# Side-chain swaps in a minibinder against a dioxygenase ferredoxin

The starting design is a helical minibinder of 82 residues, and the prediction finds no reliable way to seat it on its target, the ferredoxin subunit of a bifunctional 3-phenylpropionate/cinnamic acid dioxygenase from Actinomycetes.

Starting binder: SRLLRRYRREFIREVKELIEEYKDYLENYDIEEIFRELESQTSPKELREYVRRLMRLVGVYDFRYRLLKRFKAYRRAMRRAQ

Target, possibly one domain of the full protein: MHKACPLSELAPGEALRLDTTPPIAVFHTEEGELFALDDTCTHQDASLADGWVEDCWVECPLHASRFDLRTGAVDAPPAKLPIRSHAVTVIDGDIMITESKDAPNLPPGLTMASTPTPAPRSTS

A model of the two together, with the target as the first chain:
């Protein structure tokens, strides 16, 4: 079980990326629901925490693959494999993640031991 | 409120600047019309839907990423001002 953050620190409409292996994205929707998926899109190495969330799905920023936030199922291509969904609970005001026991579906060329998400262009 | 209107105005200015950076991807579009449409979105819901349309219109990863980051920052500011 991972501690993501206090609920008060993740406002509705926002997402965060946990530095797990592979990384986990936590979504707090505009409707007030919490979901957790693996952060790395199953099509290519892109962060879903940086994606567009609407209703109960997230759209990957790279090629607009879409995943159901409740199940991790592919809702729109080009992704073909589902992404892992994780259990989310709030315990004493903290968002807690219970990681799925399933093996992750990583995009081609990535491994479990080191799953880099391309850093956005930063100050460097 | 005045603060909320200021945040909306600042966000719209930032979006216009971003659109100018990517205008080569919009050669078949009337950019002044896009600016007028953007400015006409009076509610937060309308503005959100227009931002979604812009992300699909340009269709370039860097634009989508930068637009989404700015929109999320604007939404945070709006929530904190309330």
């Amino acid at each position: 079980m991972h501690k993501a953050c206090p609920l008060s620190e993740l406002a509705p409409g926002e997402a965060l990326r946990l530095d797990t292996t592979p990384p986990i994205a936590v979504f707090h929707t505009e409707e007030g629901e919490l979901f957790a998926l693996d952060d790395t899109c199953t099509h290519q190495d892109a962060s879903l925490a940086d994606g567009w969330v609407e209703d109960c799905w997230v759209e990957c920023p790279l090629h607009a693959s879409r995943f159901d936030l409740r199940t991790g199922a592919v809702d729109a291509p080009p992704a073909k494999l589902p992404i892992r969904s994780h259990a989310v609970t709030v315990i004493d005001g903290d968002i807690m993640i219970t990681e799925s026991k399933d093996a992750p579906n990583l995009p081609p060329g990535l491994t479990m031991a080191s799953t880099p998400t391309p850093a956005p262009r930063s100050t460097s | 409120s005045r603060l909320l209107r200021r945040y909306r105005r600042e966000f719209i200015r930032e979006v216009k600047e971003l659109i100018e950076e990517y205008k080569d991807y919009l050669e078949n579009y009337d950019i002044e019309e896009i600016f007028r449409e953007l400015e006409s979105q009076t509610s937060p819901k309308e503005l959100r839907e227009y931002v979604r349309r812009l992300m699909r219109l340009v269709g370039v990863y860097d634009f989508r990423y930068r637009l989404l980051k700015r929109f999320k920052a604007y939404r945070r500011a709006m929530r904190r001002a309330q």

All structures and outcomes here are computed, and none is measured at the bench. Each mutant is built on the best design so far, called the parent sequence, and compared with it.

## R79S

Binder R79 lies near the end of helix 4, with no assignable contacts while the pose is uncertain. On this prediction, R79S would make binding stronger, and the swap is kept. The binder now has a defined position, with S79 hydrogen-bonding to target E14. That bond may help, though it does not explain why serine outperforms an arginine, which could also pair with glutamate.

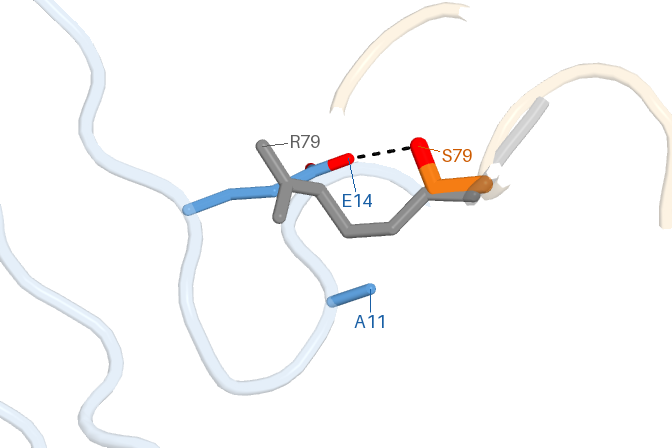
R79S near target A11 and E14, with the old binder laid onto the new pose, the old side chain gray, the new one orange and target residues blue. Each close-up shows one of several predicted models, with close polar atoms joined by dashes; some don't hold up in repeat predictions, and the text doesn't count them.

## R48N/R52M/R76Y

On binder helix 3, R48 lies against target E30 and W52, forming a salt bridge to E30 and a hydrogen bond to the V53 backbone. Binder R52 touches target W52 and pairs with E54 and E59, while R76, on helix 4, grazes target E14. In this mutant, predicted binding is far weaker than in the parent sequence. The binder loses its defined position, plausibly because neutral side chains cannot replace the salt bridges, but no single swap can be blamed.

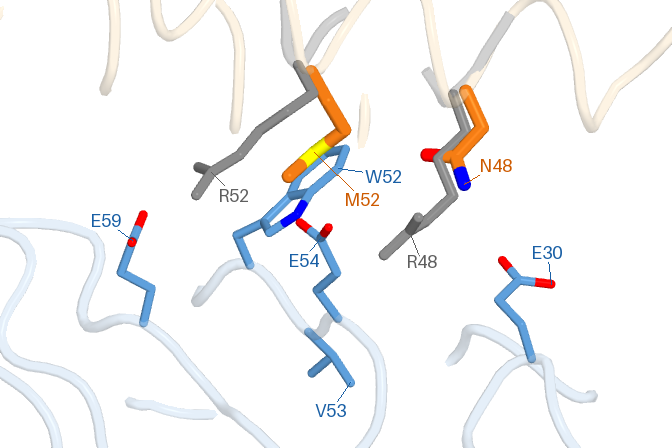
R52M and R48N laid onto the earlier pose, beside target E30, W52, V53, E54 and E59.

## E49K

Binder E49, on helix 3, has no lasting contact with the target. With E49K, the binder is predicted to hold about as firmly, and the parent sequence stays. Lysine finds no steady partner either, which probably explains why reversing the charge matters so little.

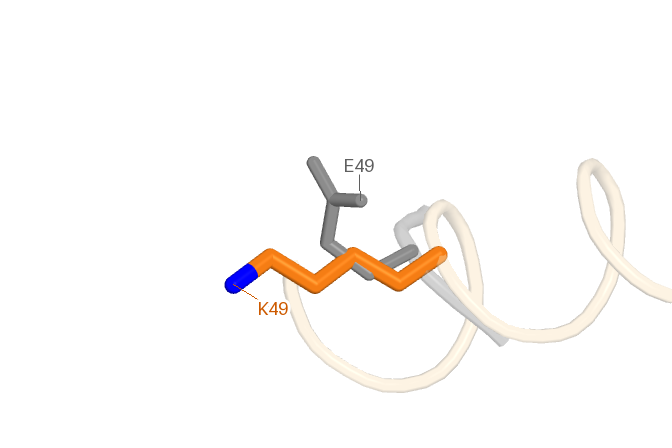
E49K, with no target residue near enough to draw.

## L68E

Binder L68, on helix 4, rests against target D50, G51, W52 and P61. As modelled, L68E would make binding far weaker. No dependable pose remains. A likely reason is the cost of burying a negative charge among nonpolar groups and beside an aspartate.

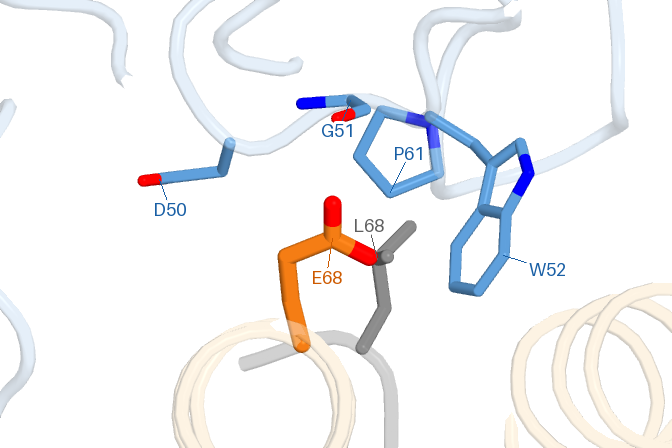
L68E among target D50, G51, W52 and P61.

## R48N/Y61T/S79Y

Binder R48 engages target E30, W52 and V53. On helix 4, Y61 touches target H63 and S79 bonds to target E14. In this mutant, the computed association is weaker than in the parent sequence. Its placement becomes uncertain, and the effects of losing a charge, a ring and a small hydrogen-bond donor cannot be separated.

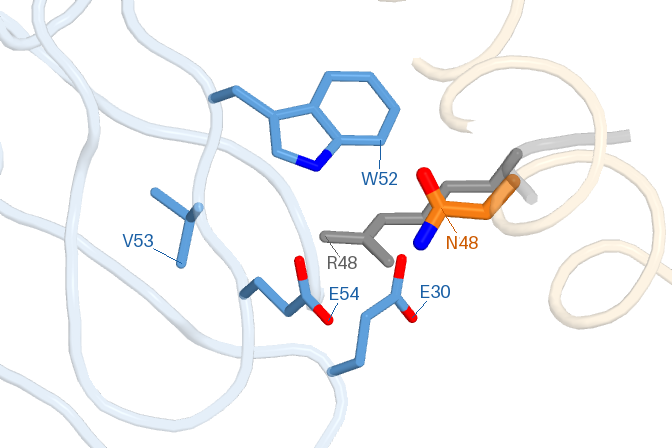
R48N beside target E30, W52, V53 and E54.

## L68Y

This swap puts an aromatic ring where binder L68 meets target D50, G51, W52 and P61. With L68Y, the binder is expected to hold less firmly. It cannot be placed reliably, suggesting that tyrosine is too bulky or too polar for this space.

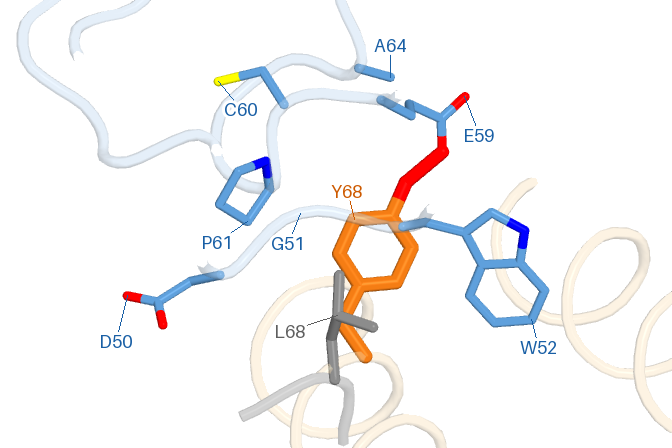
L68Y with target D50, G51, W52, E59, C60, P61 and A64.

## R48I/R64S/S79A

Binder R48 contacts target E30, W52 and V53, R64 on helix 4 forms a salt bridge to target E59, and S79 bonds to target E14. By this prediction, the combined swaps would weaken binding greatly. The pose is again unresolved. Each swap removes a partner for a target glutamate, so the losses may add up.

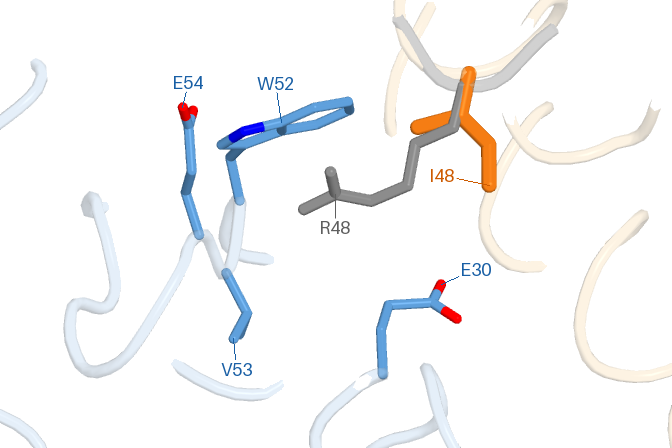
R48I laid onto the earlier pose, near target E30, W52, V53 and E54.

## M55L

Binder M55, on helix 3, leans on target W52. In the M55L mutant, predicted binding is far stronger than in the parent sequence, which now becomes R79S/M55L. Leucine keeps the tryptophan contact, and binder R52 gains packing against target E54. Being branched and less flexible than methionine, leucine may give the ring a firmer surface and settle the neighbouring helical turn.

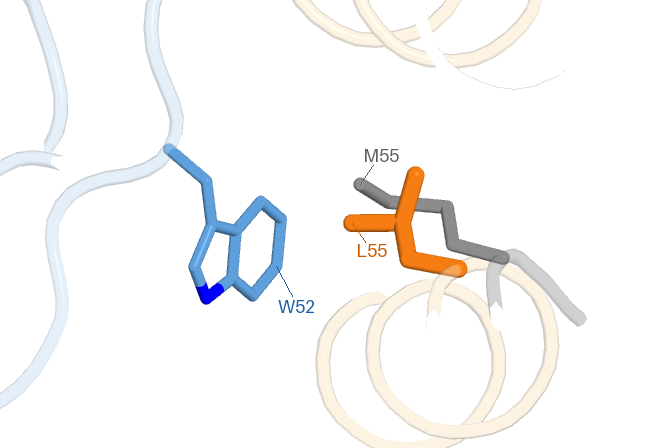
M55L beside target W52.

## R76Y

Binder R76 only brushes target E14. On this prediction, R76Y would make binding far weaker. Tyrosine finds no steady partner, while binder L68 gains contact with target G51. These small changes do not account for so large a loss, although arginine may supply longer-range attraction to the acidic surface.

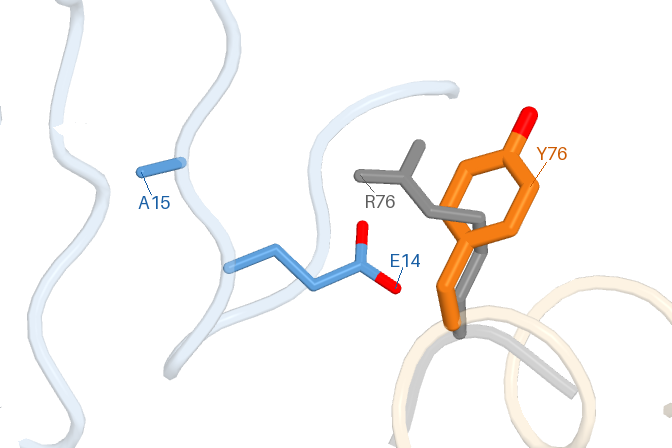
R76Y near target E14 and A15.

## R48K

This swap preserves the charge where binder R48 meets target E30, W52 and the V53 backbone. In the R48K mutant, modelled binding is far weaker than in the parent sequence. Lysine keeps the packing and the salt bridge but loses the backbone hydrogen bond. Arginine's forked tip can serve several partners at once, which may matter in this particular parent sequence.

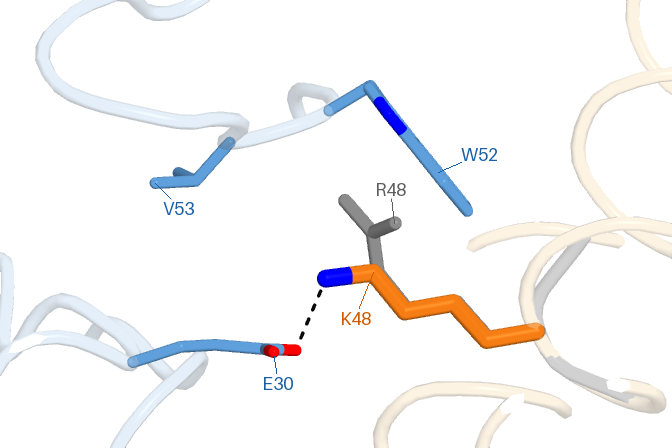
R48K with the old binder laid onto the new pose, near target E30, W52 and V53.

## R52L/K69R/R76W

Binder R52 lies against target W52 and forms a salt bridge with E54. On helix 4, K69 has no steady partner and R76 skims target E14. With these swaps, the binder is predicted to hold far less firmly. No trustworthy pose emerges. Removing positive charges that face glutamates is a plausible cause, though their shares are unknown.

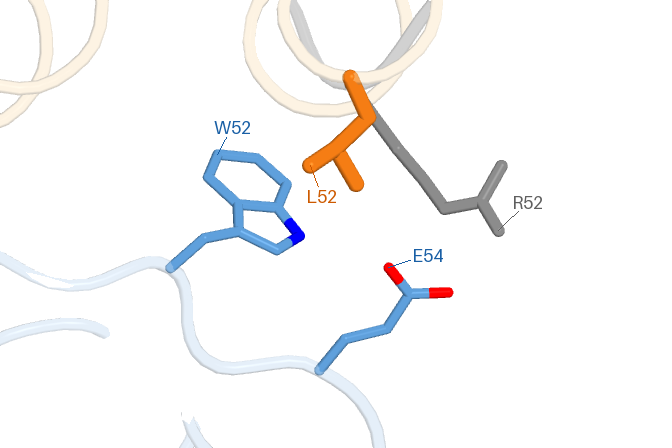
R52L laid onto the earlier pose, beside target W52 and E54.

## L68V

Binder L68 now touches target W52 and P61. As computed, L68V would make binding far weaker. Valine reaches only the tryptophan. Binder R48 loses target E30, Y61 shifts from target H63 to P61, and binder R64 and K72 gain hydrogen bonds to the target backbone at L62 and A49. Valine may be too short to fill the space, prompting the interface to rearrange.

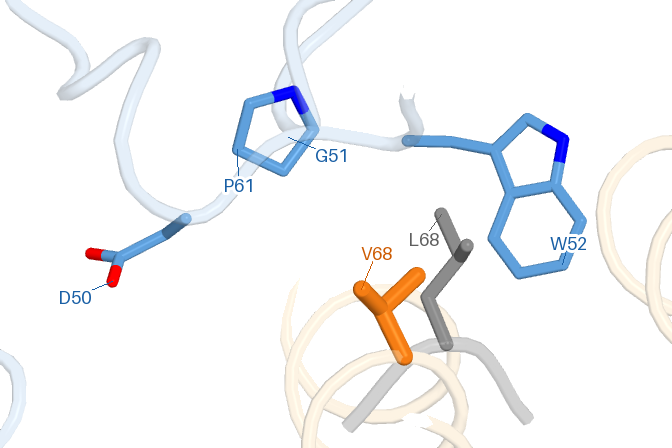
L68V among target D50, G51, W52 and P61.

## R48K/L68I/S79R

Binder R48 engages target E30, W52 and V53, L68 touches target W52 and P61, and S79 bonds to target E14. In this mutant, predicted binding is stronger than in the parent sequence, and all three swaps are carried forward.

K48 pairs with target E30 and touches W52, while I68 rests on target G51 and W52. The restored R79 forms a salt bridge to target E14 and a hydrogen bond to the P12 backbone. Elsewhere, binder R52 gains target W57, Y61 moves from target H63 to P61, R64 trades target E59 for the L62 backbone, and K72 stops packing against target D50.

R48K alone is strongly unfavorable, and serine earlier outperforms arginine at position 79, so the value of these residues appears to depend on their neighbours. No single swap earns the credit.

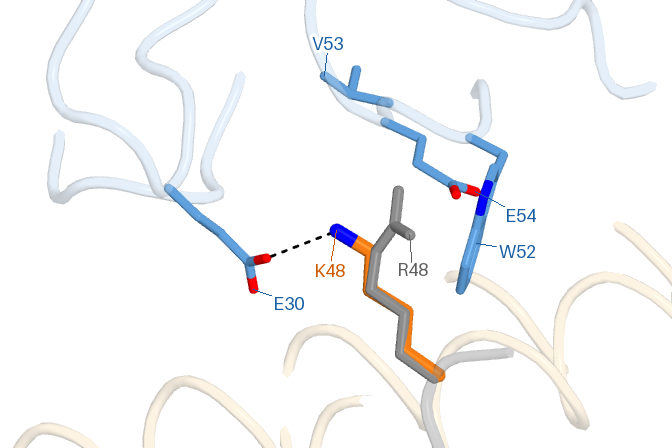
R48K with the old binder laid onto the new pose, beside target E30, W52, V53 and E54.

## R75A

Binder R75, on helix 4, forms a salt bridge with target E30. With R75A, the binder is expected to hold less firmly. Alanine makes no lasting contact, so the missing charge pair is the likely cause.

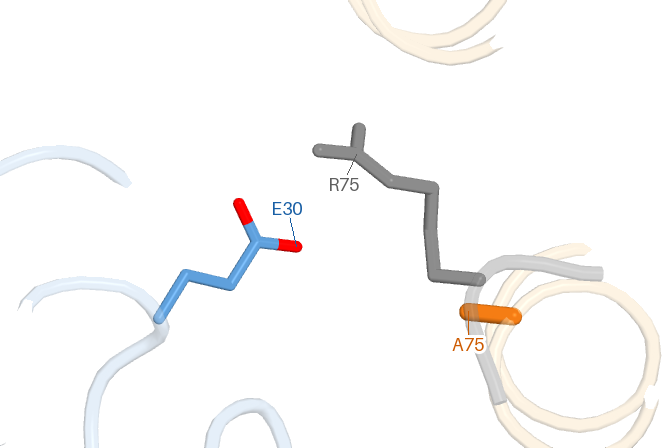
R75A near target E30.

## V51T/R56V/K72E

On binder helix 3, V51 touches target W52, and R56 pairs with target E59 while lying near the like-charged target R66. K72, on helix 4, bonds to the backbone of target A49. On this prediction, the swaps would make binding far weaker.

T51 keeps the tryptophan contact, V56 has no steady partner, and E72 just reaches target G51. Binder R52 switches from target E54 to E59, approaching R66, and binder K69 meets target D50. Making the binder more negative against an acidic surface probably hurts, but the swaps are not tested separately.

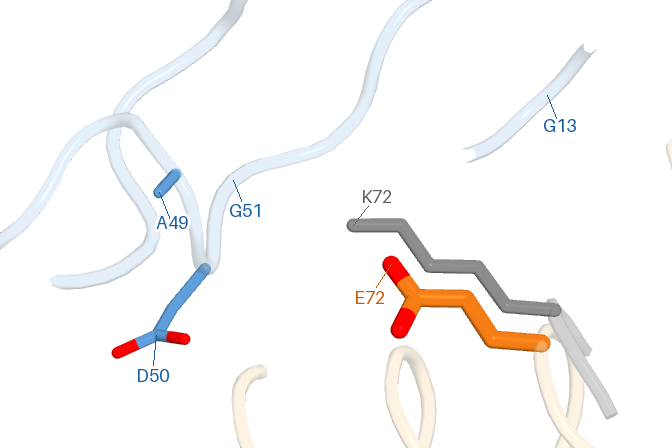
K72E with target G13, A49, D50 and G51.

## R75L

Here a sizeable nonpolar side chain replaces binder R75, the salt-bridge partner of target E30. In the R75L mutant, computed binding is weaker than in the parent sequence. Leucine still touches that glutamate, but binder R52 loses target W57 and R79 loses its salt bridge to target E14. Together with R75A, this suggests that bulk cannot substitute for charge here.

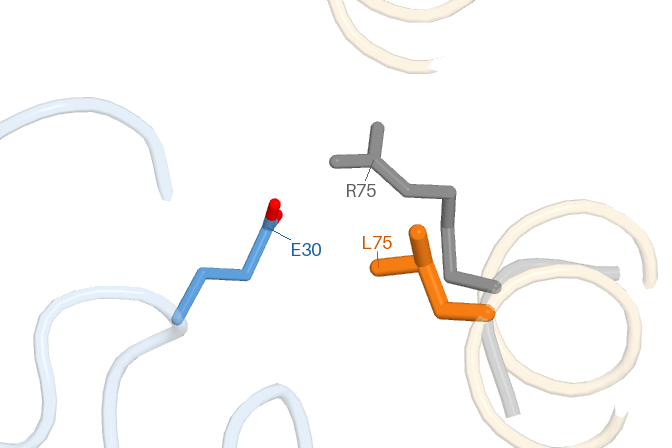
R75L beside target E30.

## The resulting design

The best design is the R48K/L68I/S79R mutant, predicted to bind far more strongly than the start and with a well-defined interface. Because position 79 returns to arginine, its net changes are R48K/M55L/L68I.

Final sequence: SRLLRRYRREFIREVKELIEEYKDYLENYDIEEIFRELESQTSPKELKEYVRRLLRLVGVYDFRYRLIKRFKAYRRAMRRAQ

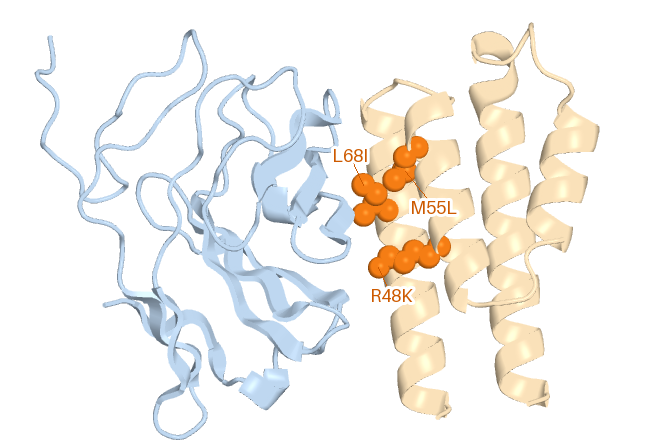
The whole final complex, with the target pale blue, the binder pale orange and side chains that differ from the start as orange spheres.

## What this target wants

The predictions favor a snug nonpolar cradle for target W52, built from binder V51, L55, I68 and F71 and flanked by K48 and R52. Leucine in place of methionine at 55 gives the clearest single gain. Position 68 suits leucine or, in the final combination, isoleucine. Nearby, binder Y61 and R64 meet target P61 and L62, Y65 rests on target D50, and K72 bonds to the backbone of target A49.

Around this core, the predictions favor long, positive side chains facing the target's glutamates: binder K48 and R75 for E30, R52 for E54, R56 for E59, and R76 and R79 for E14. They disfavor glutamate, tyrosine or valine at 68, the neutral replacements tried at 75 and 76, and combinations that strip several positive charges. Positions 48 and 79 are best judged together with the rest of the interface, since even a charge-preserving swap can fare very differently alone and in company.